An aspartate on a helix of SufU, the zinc-dependent sulfurtransferase of Bacillus subtilis, takes hydrogen bonds from a run of loop residues in our starting nanobody. Around it lie other acidic side chains, a nonpolar helix face and the target's N-terminal tail. Every structure and binding outcome here is predicted by computer, and none has been measured.

Target: MSFNANLDTLYRQVIMDHYKNPRNKGVLNDSIVVDMNNPTCGDRIRLTMKLDGDIVEDAKFEGEGCSISMASASMMTQAIKGKDIETALSMSKIFSDMMQGKEYDDSIDLGDIEALQGVSKFPARIKCATLSWKALEKGVAKEEGGN

Starting nanobody: EVQLVESGGGLVKPGGSLRLSCAASGFELSRYNTAWFRQAPGKEREFVSAIGPGGGTLYADSVKGRFTISRDNAKNSLYLQMNSLRAEDTAVYYCAAREDNGSILGLLYNPAYWGQGTLVTVSS

The two are predicted to dock like this:
Amino acid sequence: MSFNANLDTLYRQVIMDHYKNPRNKGVLNDSIVVDMNNPTCGDRIRLTMKLDGDIVEDAKFEGEGCSISMASASMMTQAIKGKDIETALSMSKIFSDMMQGKEYDDSIDLGDIEALQGVSKFPARIKCATLSWKALEKGVAKEEGGN
Amino acid sequence: EVQLVESGGGLVKPGGSLRLSCAASGFELSRYNTAWFRQAPGKEREFVSAIGPGGGTLYADSVKGRFTISRDNAKNSLYLQMNSLRAEDTAVYYCAAREDNGSILGLLYNPAYWGQGTLVTVSS
């Protein structure tokens, strides 16, 4: 089925929706905790995650920052809940490729994260979009290291 | 059985208003991303507006400021208020839905359920 739409306008609305109505905002108790910041622009995020074996059981975030960093955190937490760690890390790799303007694997459903693809045109904003994903990678590394 | 049934279409003069309704059964709209699409004769189906479970809304550029999407969870119904209607708004309007799996964009690309459509004609 096909449809006609101005994707740039829709993408901006999706980003603003996640910024104004964030999914998974909050803090989980007894969880993996990762604090990350972007010293260039002052964005900061706290990611809290619970794992059940290799499955991301729940994830929440709090923080302050630009609309892109907060929307990215909202989109990321929404996408990884219920996924195994390998899939979540694959999503992080796909997002990294997207930010670099490379072709990326479209076999994994990225959900609303697709709305951020235009950020690749603005190098100053790429760190904003990736902050939450770096938090995810750090959180997984803590668990592997016997934290 | 999942069903979406549109109503409220009709003939209206340019500048007029209509309110479309979409009654859902077999599932709770409050857990779904829902949208209106339209298809004019000889043209591709196009996105009009969407609303997510949390109440966030999206609008195509061609209707923003003139159309308002809303949802009544108690009546399990989706609405489209259409104001300042123009001849180019003439189309069959369809209600669509997809379970919220974390993506309102997924609804736009791959709706799971469709209604039968209701015809809106804007003509002098």

Numbering is sequential along each chain, with no antibody scheme. That aspartate is target D112, held by binder S103, I104 and L105 in CDR3, the third binding loop. CDR2 meets the target helix at Q13 and V14, and the framework holds the tail at F3 and N4. Substitutions are always in the binder, and the partners they touch are in the target. Each mutant is compared with its parent, the best design so far.

We begin with G106S and Y109R in CDR3. G106 has no stable partner, while Y109 rests against F3 and hydrogen-bonds to E114. The mutant comes out ahead in the prediction and becomes the parent. S106 hydrogen-bonds to target D109, and R109 touches M1, bonds to Y11 and forms a salt bridge with E114. Both plausibly suit this acidic patch, so neither takes sole credit.

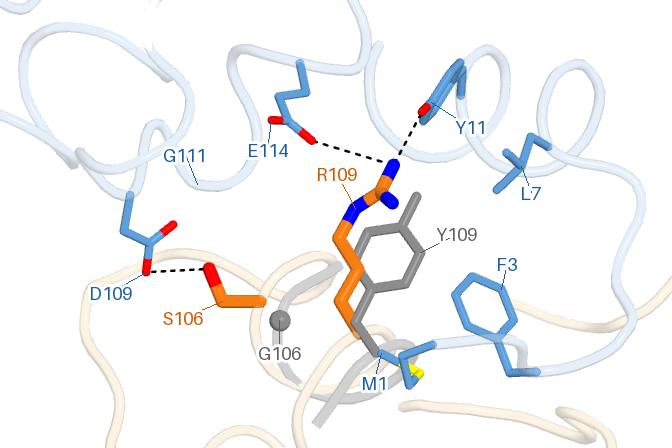
Y109R and G106S near target M1, Y11, D109 and E114, with old side chains gray, new ones orange and target residues blue. Only one of the repeated predictions is pictured each time, with dashes for its possible hydrogen bonds; the description keeps to bonds found in a majority of the models.

Next, L108N and R109H replace a leucine lying against F3 and L10 and the arginine paired with E114. Binding is predicted to weaken greatly. N108 turns to N4, and H109 keeps only a hydrogen bond to E114. Giving up nonpolar contact and a charge pair together is the likely cost.

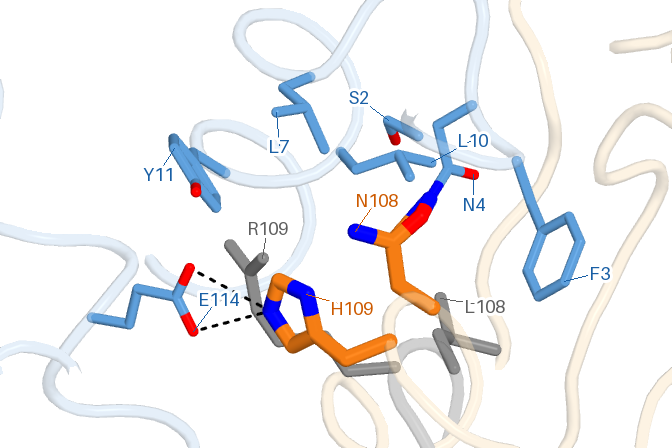
R109H and L108N near target F3, N4, L10 and E114.

R98H with R109Y changes one arginine that lacks a steady partner and another that reaches M1, Y11 and E114. Predicted binding is about the same, and the parent stays. H98 is also unengaged, while Y109 touches M1 and hydrogen-bonds to E114. The salt bridge therefore seems dispensable when tyrosine takes its place.

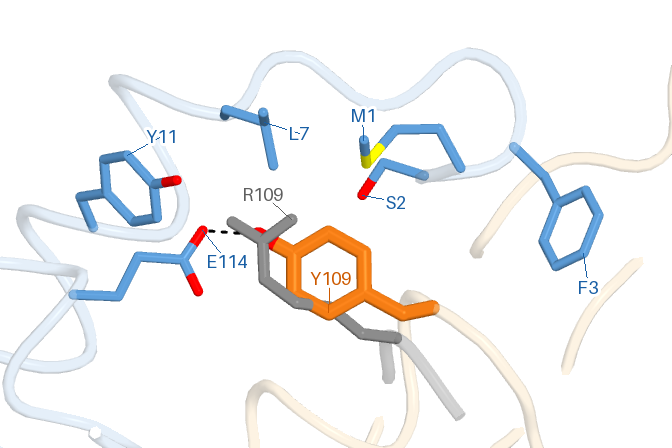
R109Y near target M1, Y11 and E114.

Consider G102Y, S103N and L108W. In the parent, the G102 backbone bonds to Q78, S103 touches G111 and bonds to both the side chain and backbone of D112, and L108 covers F3 and L10. The calculation disfavors this mutant. W108 adds L7, but Y102 only grazes the target and N103 loses the bond to the D112 side chain, which may outweigh the extra packing.

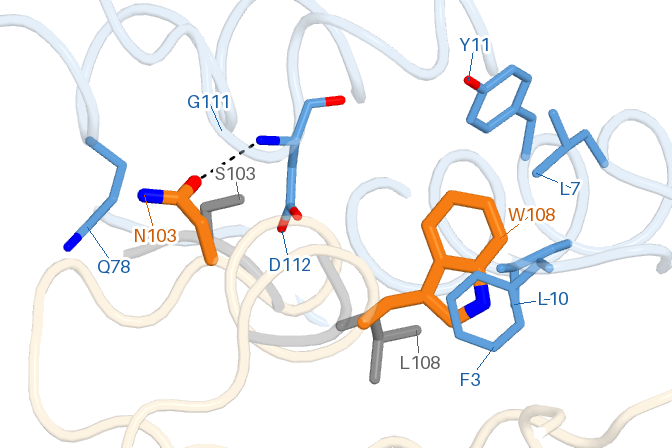
L108W and S103N near target F3, L7, L10 and D112.

Y59G, S103Y and I104Y alter the same serine and two residues that bond through their backbones, Y59 to Q13 and I104 to D112. This mutant is less likely to bind, by the model. Those backbone bonds survive, and Y104 reaches V14 and D17. Y103, however, leans on Q78 and G111 without bonding to D112, a plausible source of the loss.

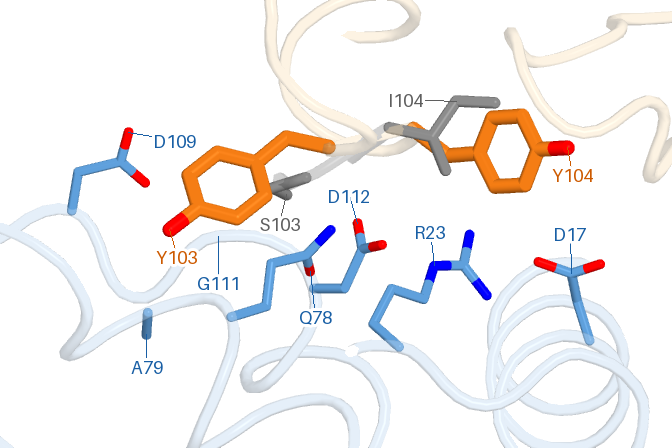
S103Y and I104Y near target D17, Q78, G111 and D112.

G102Y with S103T again changes the glycine bonded to Q78 and the serine bonded to D112. The pair is predicted to impair binding. T103 keeps the serine's hydrogen bonds, but Y102 hardly reaches D109, the binder shifts, and several framework contacts with the tail disappear. Preserving those bonds is evidently not enough, and the added bulk may fit poorly.

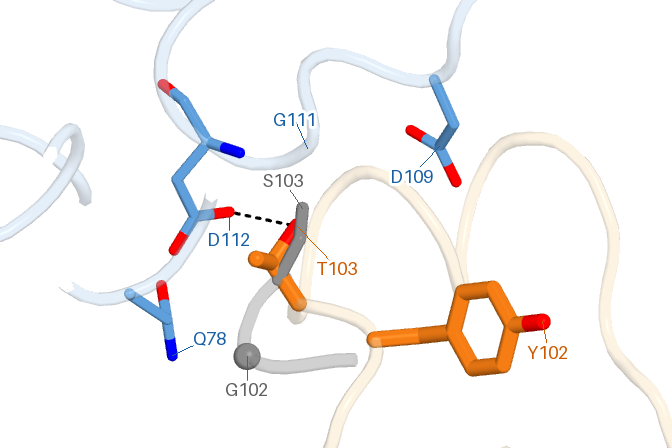
S103T and G102Y near target Q78, D109, G111 and D112.

Now take G56R, R98K and R109L. G56 in CDR2 just brushes D17, R98 has no lasting contact, and R109 pairs with E114. The mutant falls far behind in the prediction. R56 and K98 gain salt bridges to D17 and D109 respectively, but R56 sits near the positive target R23, and L109 offers E114 no polar partner. These penalties probably exceed the gains.

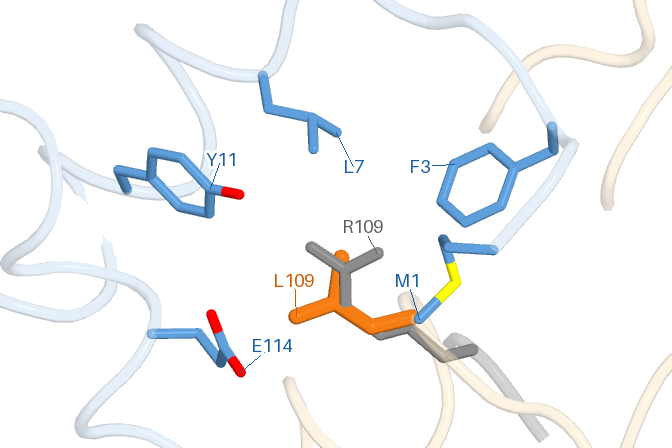
R109L near target M1, F3, Y11 and E114.

T34N and G56T change a CDR1 residue with no steady contact and the glycine beside D17. The calculation finds little difference, so neither is kept. N34 remains unengaged, while T56 hydrogen-bonds to D17. Bonds lost elsewhere, to target T9 and Q78, may offset that gain.

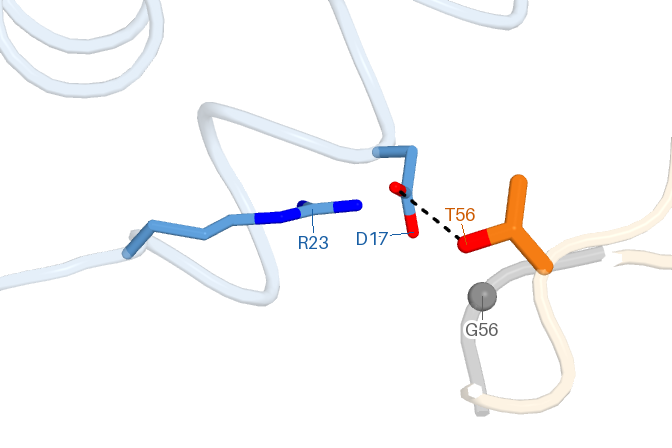
G56T near target D17 and R23.

S103K and S106N replace the serines bonded to D112 and D109, respectively. Together they are predicted to weaken binding. N106 retains its bond, but K103 leaves D112 for a salt bridge with D109, close to target K83. The lost bonds and the neighboring like charge could both contribute.

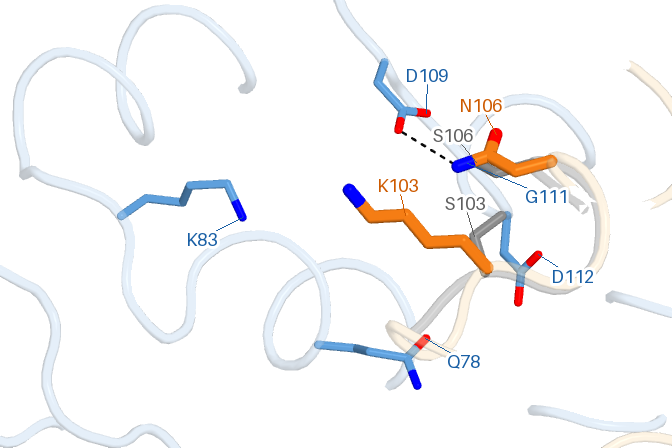
S103K and S106N near target K83, D109 and D112.

G56T returns with S103G, changing the glycine beside D17 and the serine on G111 and D112. The calculation slightly favors this mutant, and it becomes the parent. T56 bonds to D17 and N21. G103 scarcely touches the target, but its neighbor G102 trades Q78 for a backbone-to-backbone bond with D112. Removing the side chain may let the loop settle against the target's main chain.

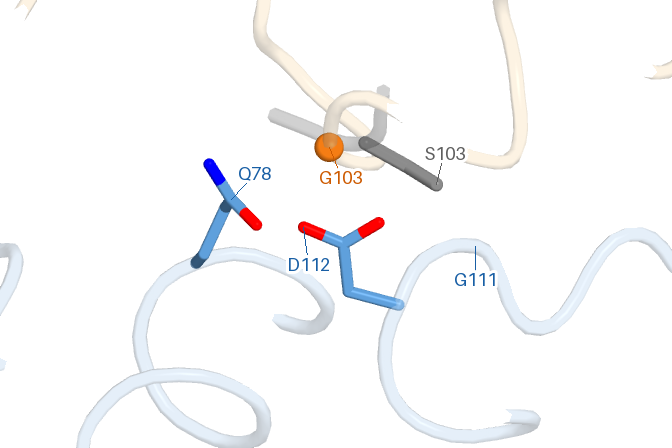
S103G near target Q78, G111 and D112.

T34N is now paired with G102I. T34 has no regular partner, and G102 holds the D112 backbone. The pair is predicted to strengthen binding, and both substitutions carry forward. I102 keeps the backbone bond and adds packing against A79, D109 and G111. Since N34 still makes no steady contact, that packing is the likelier explanation, though it is not tested alone.

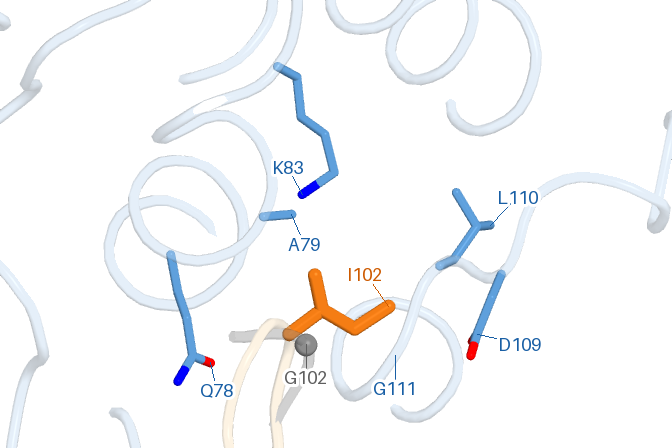
G102I near target A79, D109 and G111.

G103K and L105R replace the glycine skimming Q78 and D112 and a leucine nestled among Y11, V14, D112 and A115. By the model, this mutant is far less likely to bind. The binder shifts, both new side chains pair with target D106, and binder L58 loses Q13 and V14. A charge probably cannot occupy the leucine's largely nonpolar seat, and lysine may also crowd the loop.

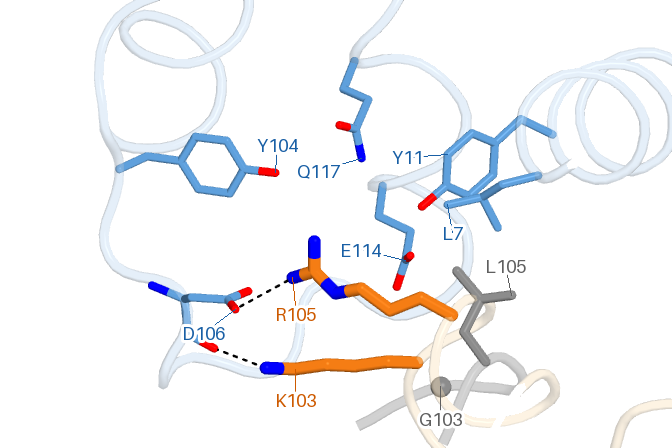
L105R and G103K near target L7, Y11, D106 and E114, with the old binder laid onto the new pose.

R31N, N101E and A112D involve the periphery: binder R31 and A112 have no stable contacts, and N101 only brushes Q78. The mutant comes out slightly ahead in the prediction and becomes the parent. The new residues add no contacts of their own, although binder R109 now touches target D109 and bonds to the backbones of D106 and I108. The contacts do not explain how the substitutions bring this about.

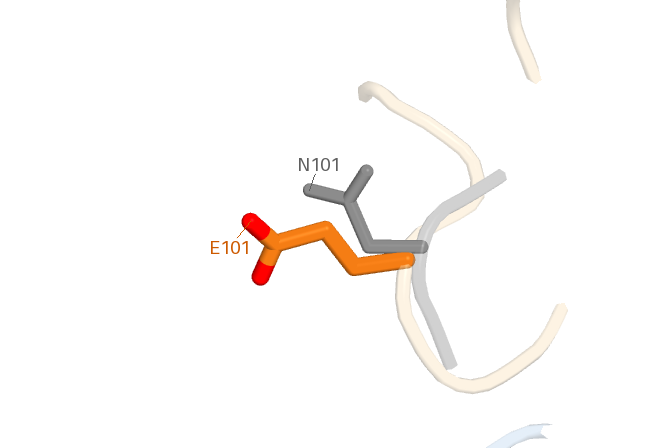
N101E, with no target residue close enough to be drawn.

In CDR2, T56H and Y59H replace the threonine bonded to D17 and the tyrosine whose backbone bonds to Q13. Predicted binding is essentially unchanged, and the parent stands. H56 bonds to D17 and N21, and H59 keeps the backbone bond, so both appear to do the old jobs adequately.

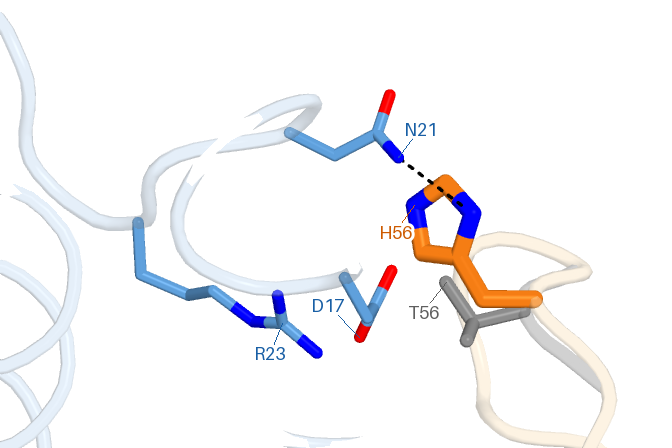
T56H near target D17, N21 and R23.

T56K and Y59S change the same partners of D17 and Q13. This combination is disfavored by the calculation. K56 forms a salt bridge with D17 but, like arginine earlier, lies near target R23, while S59 loses the bond to Q13. Repulsion and a looser hold on the helix are both reasonable suspects.

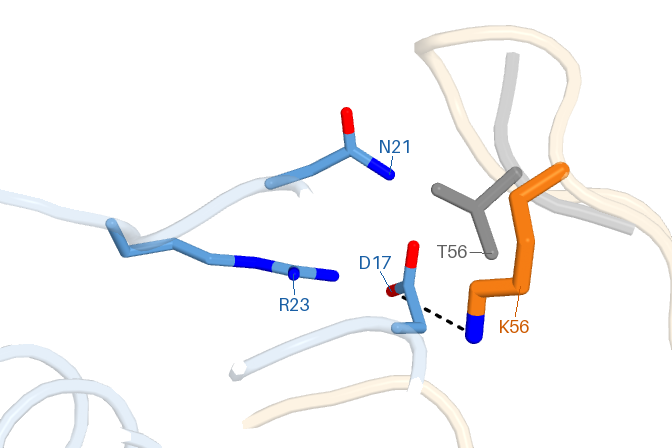
T56K near target D17, N21 and R23.

I102G and R109K remove the isoleucine covering A79 and D109 through G111, and the arginine engaging D106, I108, D109 and E114. They are predicted to impair binding severely. G102 keeps only the backbone bond to D112. K109 retains the salt bridges but loses the bonds to the target backbone. Charge alone apparently cannot replace the combination of isoleucine's packing and arginine's wider hydrogen bonding.

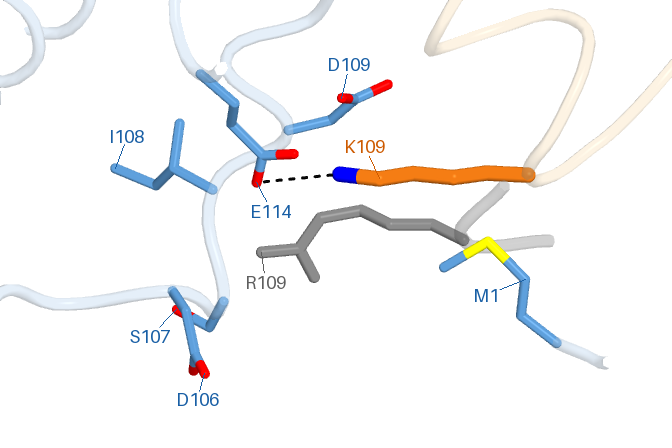
R109K near target D106, I108, D109 and E114.

T56Y and Y59N revisit the residues bonded to D17 and Q13. The mutant comes out about level in the prediction and is not adopted. Y56 lies against D17 and hydrogen-bonds to R23, while N59 preserves the backbone bond. Position 56 thus seems to have room for a large neutral side chain.

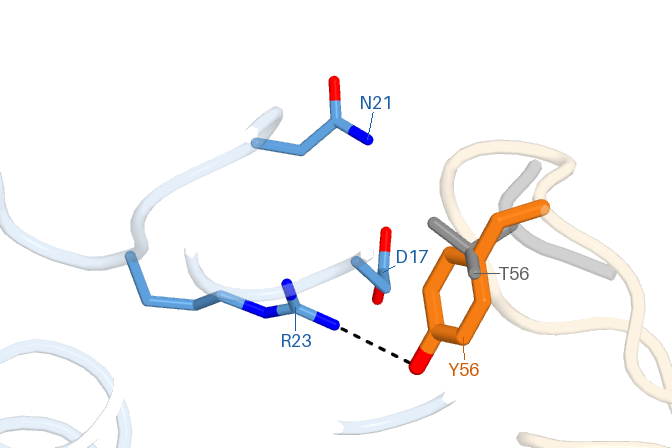
T56Y near target D17, N21 and R23.

The best design overall carries R31N, T34N, G56T, N101E, G102I, S103G, G106S, Y109R and A112D, and it comes out far ahead of the start in the prediction, with a confidently modelled interface.

Final nanobody: EVQLVESGGGLVKPGGSLRLSCAASGFELSNYNNAWFRQAPGKEREFVSAIGPGGTTLYADSVKGRFTISRDNAKNSLYLQMNSLRAEDTAVYYCAAREDEIGILSLLRNPDYWGQGTLVTVSS

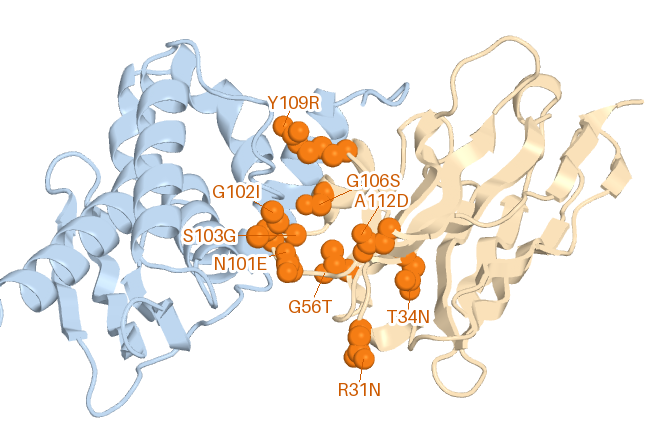
The final complex, with the target pale blue, the binder pale orange and side chains that differ from the start as orange spheres.

What does SufU want from a binder? Because substitutions come in groups, preferences at single positions are inferences. The predictions favor a CDR3 that holds target D112 through the backbone of positions 102, 104 and 105, with isoleucine packing at 102, glycine at 103 and leucine at 105 against Y11, V14 and A115. For the target's acidic D109 and E114, they favor serine at 106 with arginine at 109, although tyrosine at 109 does about as well in an earlier parent.

In CDR2, the predictions accept a neutral hydrogen-bonding residue at 56, whether threonine, histidine or tyrosine, and several side chains at 59 that keep the backbone bond to Q13. Binder L58 and framework residues F37, R45, E46, F47 and D61 carry much of the remaining contact with the helix and tail, though none is varied.

The disfavored mutants suggest what to avoid: anything larger than serine at 103, tyrosine at 102, a positive charge at 56 or 105, and replacing the leucine at 108. A new salt bridge is no guarantee of better predicted binding on this acidic surface, especially when it sits beside a like charge or costs existing packing and hydrogen bonds.